The target was a Roadblock/LAMTOR2 domain-containing protein from Archaea.

Target sequence: MMHMKALKEKLVTALEEMEASDPDIEASAVIRKDGLALASAIKHGDEGLIAAMSAAIYNIGSRAIKELSLGNIQRIMVNGKAGIIVMMGLDDKHILSVVTRPDSNMGLIITELTTTKEKLSKIL

Starting minibinder sequence: SEEEDRESIRAQELSMVKLAKAGLDRGTLRVIAEANLRGTFPDLTDEEVEREASEILAEARRILREEQ

Co-folded model of the target and the binder:
């Protein structure tokens, strides 16, 4: 069983690799569905607030998909004028949340997120 | 485990504090607290979710008062 400090370091490394690979990704975090941030790569911003907001949005979105009989949730995108938040489930307890530039190519972002999800799932 | 559950509940309480400070109103906070509980503890009954959400929100309010 991996020590929590070592787990966090592996998660942060994966997040940093993703951000280095795609500079349109400006912040990222691995978040528990209860609102706790396990790891992040955030230069500017409040890790705790990003975690709380992402968990809240994802849990409500997941319930909406379930209540409306739309299958399993795939991802949530919230588009603001200054940036986009993209959230994707990693497993039954964890969420990957990223903040991107507003004019990012979403197809490329989703591909990068899917690749990183595979890495993170093996660590988690 | 009971310890993991208590730690998760504490995380949810602190999450509600962050959201309240961000200006979300009490009705929105309740909707979120219930959603977070269902996302974390999918086997809870509706009654349990309502009761636990009330306790989480009460604790968040106490924390906010102490920070003033």
């Amino acid at each position: 069983m991996m020590h929590m400090k070592a787990l966090k370091e592996k998660l942060v490394t994966a997040l940093e690799e993703m951000e280095a690979s795609d500079p349109d990704i400006e912040a990222s975090a691995v978040i528990r569905k209860d609102g706790l941030a396990l790891a992040s790569a955030i230069k500017h911003g409040d890790e705790g607030l990003i975690a709380a907001m992402s968990a809240a949005i994802y849990n409500i979105g997941s319930r909406a998909i379930k209540e409306l009989s739309l299958g399993n949730i795939q991802r949530i995108m919230v588009n603001g004028k200054a940036g986009i938040i993209v959230m994707m489930g990693l497993d039954d307890k964890h969420i990957l949340s990223v903040v991107t530039r507003p004019d990012s190519n979403m197809g490329l972002i989703i591909t990068e997120l899917t690749t990183t999800k595979e890495k993170l799932s093996k660590i988690l | 485990s009971e310890e993991e559950d208590r730690e998760s509940i504490r995380a949810q309480e602190l999450s509600m504090v962050k959201l309240a400070k961000a200006g979300l109103d009490r009705g929105t906070l309740r909707v979120i607290a219930e959603a977070n509980l269902r996302g974390t503890f999918p086997d809870l009954t509706d009654e349990e979710v309502e009761r636990e959400a009330s306790e989480i929100l009460a604790e968040a309010r106490r924390i906010l008062r102490e920070e003033q």

Every structure described here, and every gain or loss in binding, is a computed prediction rather than a measurement.

## Trial 1: S8R and N36V

Together, S8R in the binder's first helix and N36V in its second were expected to hurt binding. S8 had made a hydrogen bond to the target's D34, whereas the longer arginine ended up near the target's K93, pairing two positive charges. N36 had made a hydrogen bond to the target's N59. Valine rested against D34 and N59, but its hydrocarbon side chain could not replace that bond. Either change could account for the setback, and the starting design remained the template, the best design so far and the base for the next mutations.

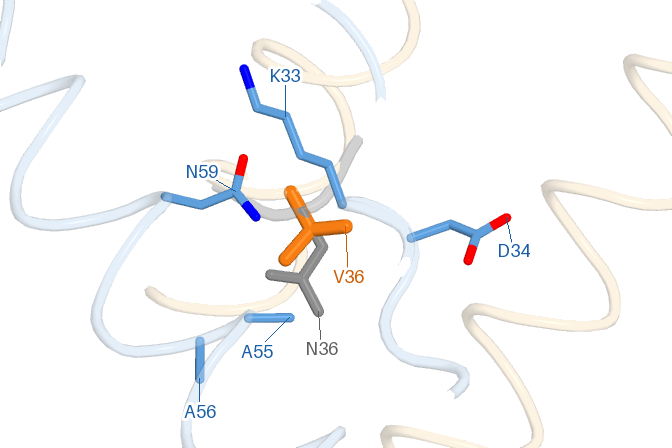
N36V is shown near the target's D34 and N59, with the old side chain in gray, the new one in orange and target residues in blue. These views use one predicted model apiece and draw its polar contacts as dashes; the text counts only contacts that most of the models share.

## Trial 2: E7R and I32R

The combination of E7R and I32R was expected to hurt badly. In the template, E7 on the first helix only grazed the target's R32, while I32 on the second lay against the target's A56. The mutant could not be placed on the target with confidence, so its contacts were unknown. One arginine may have been repelled by R32, or the other may have brought too much bulk and charge to a nonpolar surface.

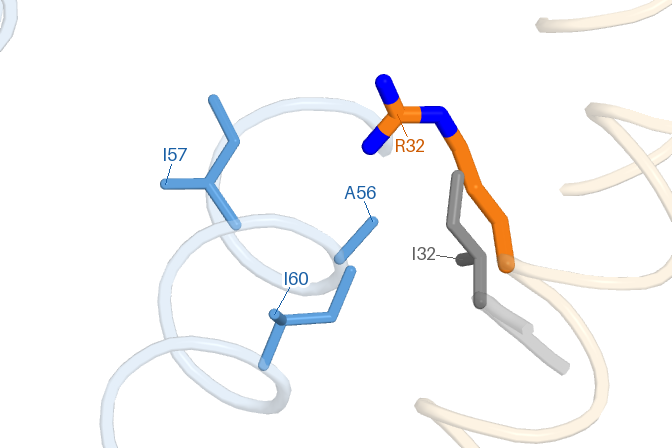
I32R is shown with the target's A56, I57 and I60.

## Trial 3: A35Y and T40W

A35Y and T40W, both in the second helix, were expected to hurt. A35 had sat against the target's N59 and I60, and tyrosine extended that contact to R63. T40 had only brushed the target's K33 and D34, while tryptophan lay against R32, D34 and K93. Meanwhile, the binder's R38 lost its packing on R63. The large rings touched more of the target, but perhaps at the cost of the helix's fit. Neither was kept.

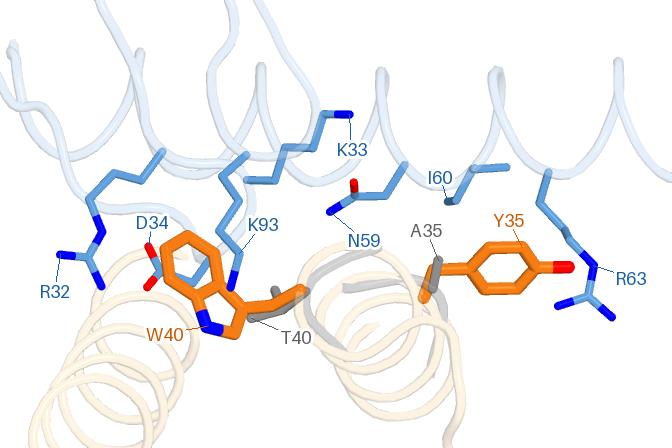
T40W and A35Y are shown with the target's R32, D34, N59, I60, R63 and K93.

## Trial 4: L19K

On its own, L19K was expected to hurt severely. L19, in the first helix, had nestled against the target's A52 and M53, and with lysine there no reliable binding arrangement emerged. Leucine suits such nonpolar neighbors because it shields them from water. Lysine would have to give up water around its charge with no acidic partner to compensate, which probably explained the loss. The template kept L19.

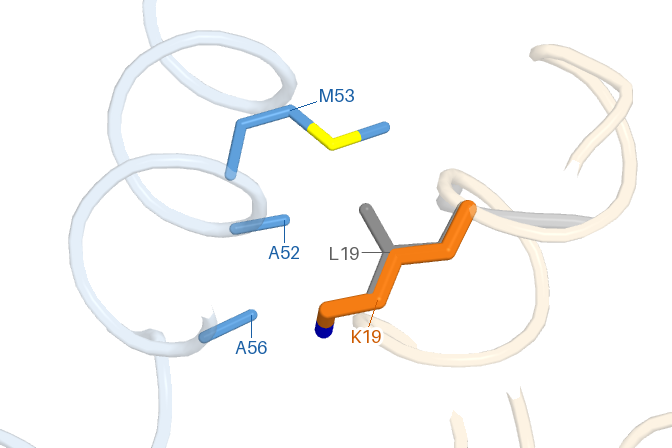
L19K is shown with the target's A52, M53 and A56.

## Trial 5: Q12M

Q12M, in the first helix, was expected to help. Glutamine had packed against the target's D34, and methionine did the same, so the contacts alone did not explain the gain. The two side chains are similar in length, but methionine lacks a polar amide and may have been easier to bury. The Q12M design became the template.

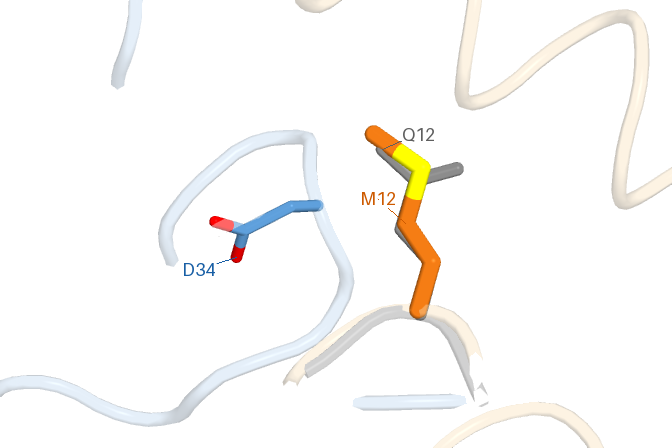
Q12M is shown beside the target's D34.

## Trial 6: A11L and N36S

Pairing A11L with N36S was expected to hurt a great deal. A11, in the first helix, had rested on the target's D34, and N36 had supplied the hydrogen bond to the target's N59. The model of the mutant complex was too uncertain to interpret. Leucine may have crowded a space suited to alanine, and serine may have been too short to reach N59, but the two effects could not be separated. Both mutations were dropped.

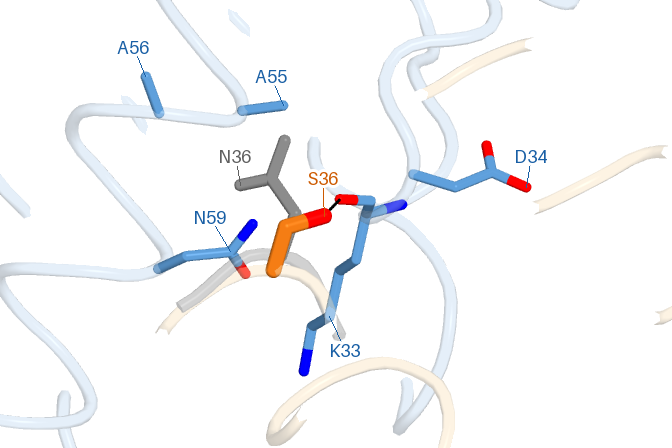
N36S is shown with the target's D34, A55, A56 and N59.

## Trial 7: S15A and L24I

S15A in the first helix and L24I in the following loop were together expected to help. S15 had made only glancing contact with the target's D34, G35 and A52, whereas alanine settled against A52. Likewise, L24 had hardly reached the target's M53, and isoleucine packed against it. These modest changes plausibly improved the fit to the nonpolar patch already used by the binder's L19, although neither could be credited alone. Both joined Q12M in the template.

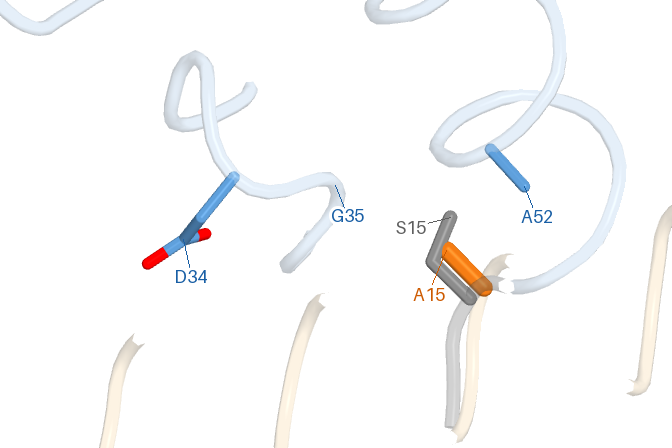
S15A is shown with the target's D34, G35 and A52.

## Trial 8: I32M and T40E

A large loss was predicted for I32M with T40E, which were expected to hurt enough to leave the template unchanged. I32 lay against the target's A56, and in this template T40 made a hydrogen bond to the backbone of the target's D34. The mutant yielded no trustworthy complex. Glutamate would remove the threonine hydroxyl and put a negative charge near an aspartate, while the longer methionine may have fitted poorly against A56.

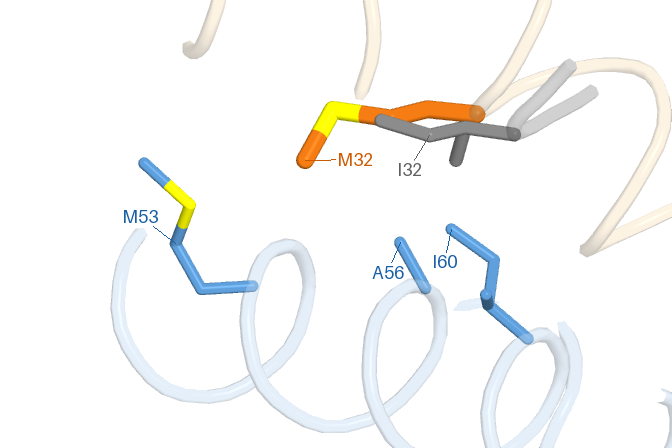
I32M is shown with the target's M53, A56 and I60.

## Trial 9: A35I and R38E

A35I and R38E, in the second helix, were expected to hurt considerably. R38 had lain against the target's R63 despite their like charges, and glutamate turned that pairing into a salt bridge. Isoleucine kept alanine's contacts with the target's N59 and I60 and added R63, but the binder's T40 lost its backbone hydrogen bond to D34. As with tyrosine earlier, extra bulk at position 35 may have shifted the helix. The new salt bridge did not rescue the pair, and both were discarded.

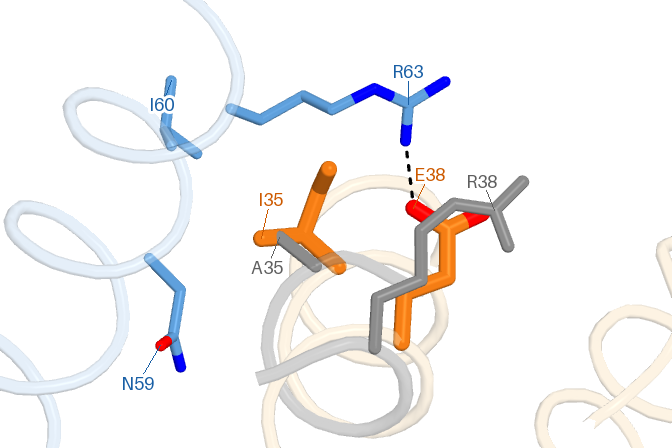
A35I and R38E are shown with the target's N59, I60 and R63.

## Trial 10: S8D

The single mutation S8D was expected to hurt greatly. S8 both packed against the target's D34 and made a hydrogen bond to it, and the aspartate variant had no dependable placement on the target. A serine hydroxyl can donate a hydrogen bond to a carboxylate, whereas a second carboxylate would tend to repel it. Serine stayed in the template.

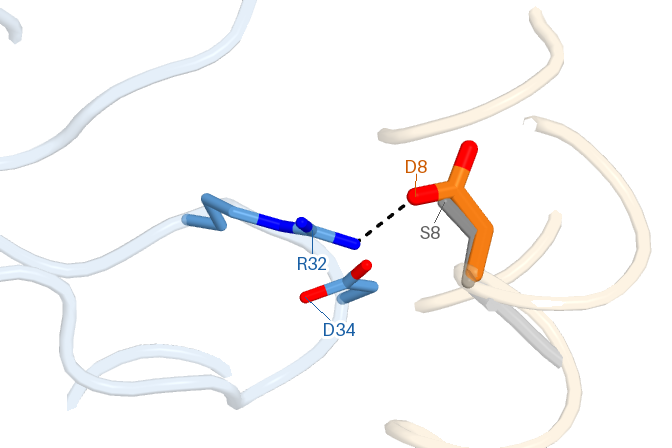
S8D is shown with the target's R32 and D34.

## Trial 11: A15E

A15E was expected to hurt markedly. The template's A15 fitted against the target's A52, but with glutamate the prediction settled on no convincing complex. This position had accommodated both serine and alanine, which suggested a tight space. Glutamate was probably too large, and it also brought a negative charge toward the target's D34. Alanine was retained.

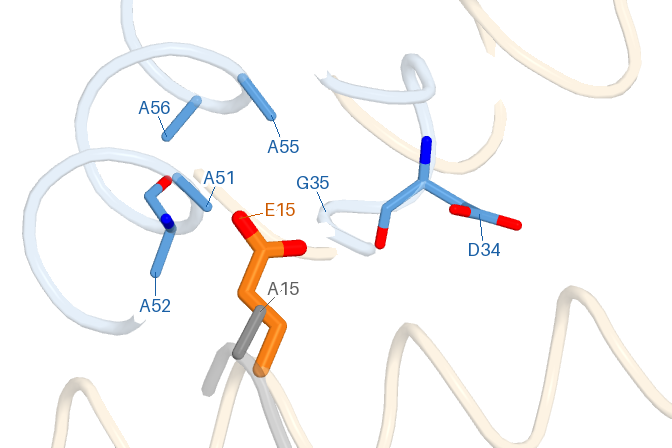
A15E is shown with the target's D34, G35, A52 and A55.

## Trial 12: G39D

In the second helix, G39D was expected to hurt substantially. Glycine had only skimmed the target's K33, N59 and D92. Aspartate gained a salt bridge to K33 and packed against N59, while the binder's T40 lost its hydrogen bond to the D34 backbone. Adding a side chain may have hindered the helix's close approach, and the target's acidic D92 may have offset the attraction to K33. The mutation was not carried forward.

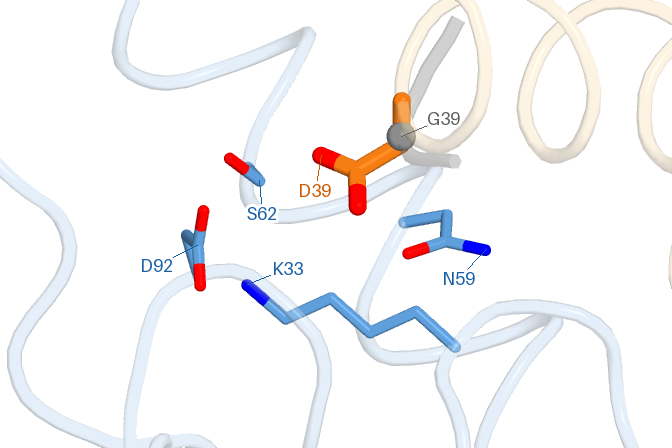
G39D is shown with the target's K33, N59 and D92.

## Trial 13: V31F and A35S

V31F and A35S, one turn apart on the second helix, were expected to hurt. Phenylalanine packed against the target's I60, which valine had scarcely touched. Serine kept alanine's contact with the target's N59 but not with I60, and the T40 hydrogen bond again disappeared. The ring may have been too bulky, or the hydroxyl poorly suited to a spot beside I60. The template stayed as it was.

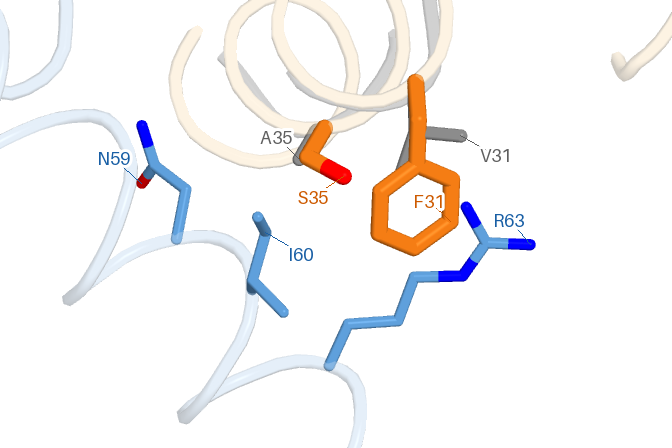
A35S and V31F are shown with the target's N59, I60 and R63.

## Trial 14: A11S and A35P

Combining A11S with A35P was expected to hurt heavily. Serine still rested on the target's D34, and proline on N59 and I60, just as the alanines had. The only contact lost was the hydrogen bond from the binder's T40, so the contacts said little about the size of the drop. Proline lacks the backbone NH that a helix uses for hydrogen bonding and may have strained the second helix, though A11S could also have contributed. Neither was adopted.

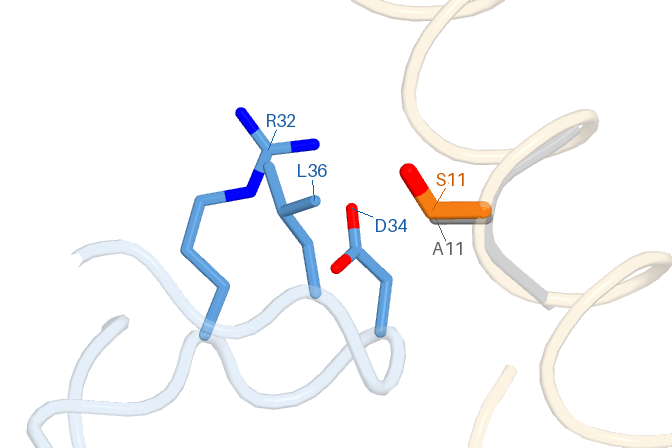
A11S is shown with the target's R32, D34 and L36.

## Trial 15: S8D and K18Y

S8D, this time with K18Y, was expected to hurt sharply. In the first helix, S8 had bonded to the target's D34, while K18 formed a salt bridge with the target's D46 and lay against G48. No credible complex was obtained for the mutant. Tyrosine could not preserve a salt bridge, but S8D alone had already caused a large predicted loss, so the cost of K18Y remained unknown. Both were set aside.

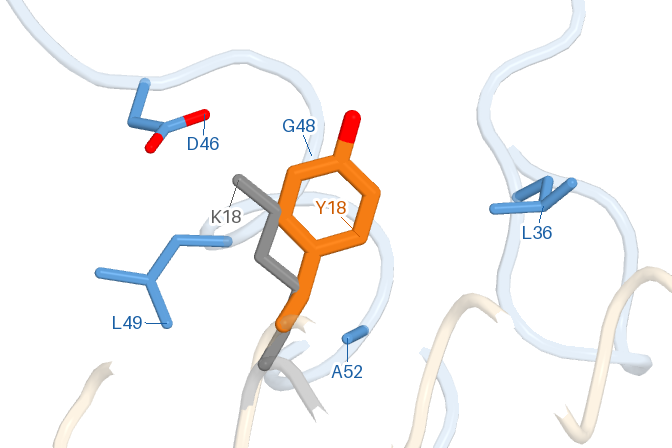
K18Y is shown with the target's D46, G48 and L49.

## Trial 16: I32A and A35G

I32A and A35G, both in the second helix, were expected to help. I32 had packed against the target's A56, and alanine only grazed A56 and I60. A35 had packed against the target's N59 and I60, and glycine only brushed N59. The T40 hydrogen bond was lost here too, showing that it was dispensable, while the binder's M12 gained a backbone-to-backbone hydrogen bond with the target's D34. Trimming the two side chains may have let the binder seat itself better, although their separate contributions were untested. Both entered the template.

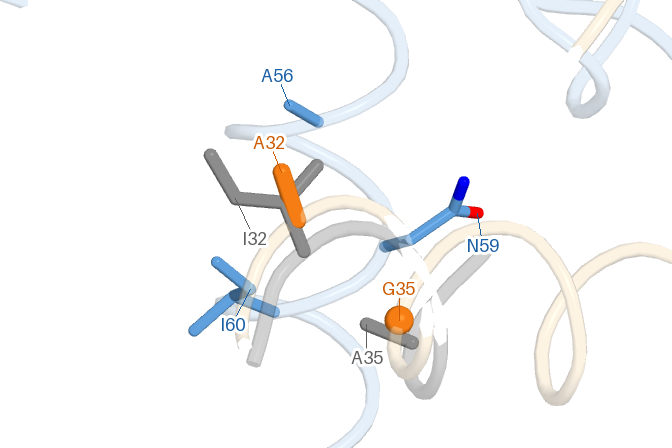
A35G and I32A are shown with the target's A56, N59 and I60.

## What the predictions favored

The best design carried Q12M, S15A, L24I, I32A and A35G. It was predicted to bind far better than the starting design, with a confidently modelled interface.

Final minibinder sequence: SEEEDRESIRAMELAMVKLAKAGIDRGTLRVAAEGNLRGTFPDLTDEEVEREASEILAEARRILREEQ

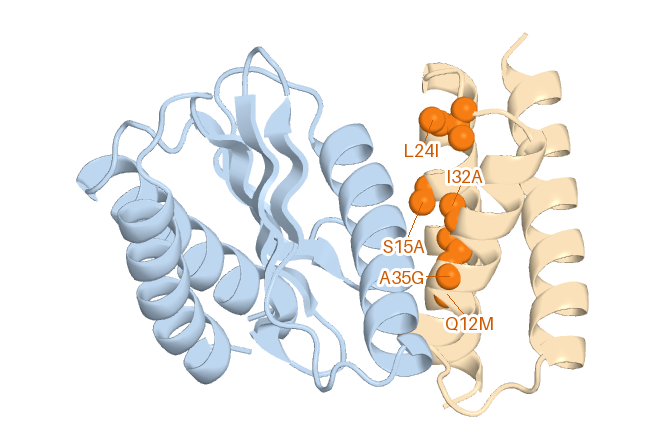
The final complex is shown with the target in pale blue, the binder in pale orange and the side chains that differ from the start as orange spheres.

Around the target's D34 loop, the predictions favored a small hydrogen-bond donor at binder position 8, alanine at 11 and methionine at 12. The target's A52 and M53 were best matched by nonpolar side chains, namely the binder's A15, L19 and I24. The binder's K18 kept its salt bridge to D46 and N36 its hydrogen bond to N59, although neither position was varied alone.

Along the target's A56, N59 and I60, the predictions favored little bulk, with alanine at binder position 32, glycine at 35 and 39, and V31 resting on I60. The binder's R38 remained beside R63 despite their like charges. The clearest things to avoid were acidic side chains at positions 8, 15 and 39 and lysine at 19. Every pair that enlarged position 35 also fared worse, and neither broader contact nor a new salt bridge guaranteed better predicted binding.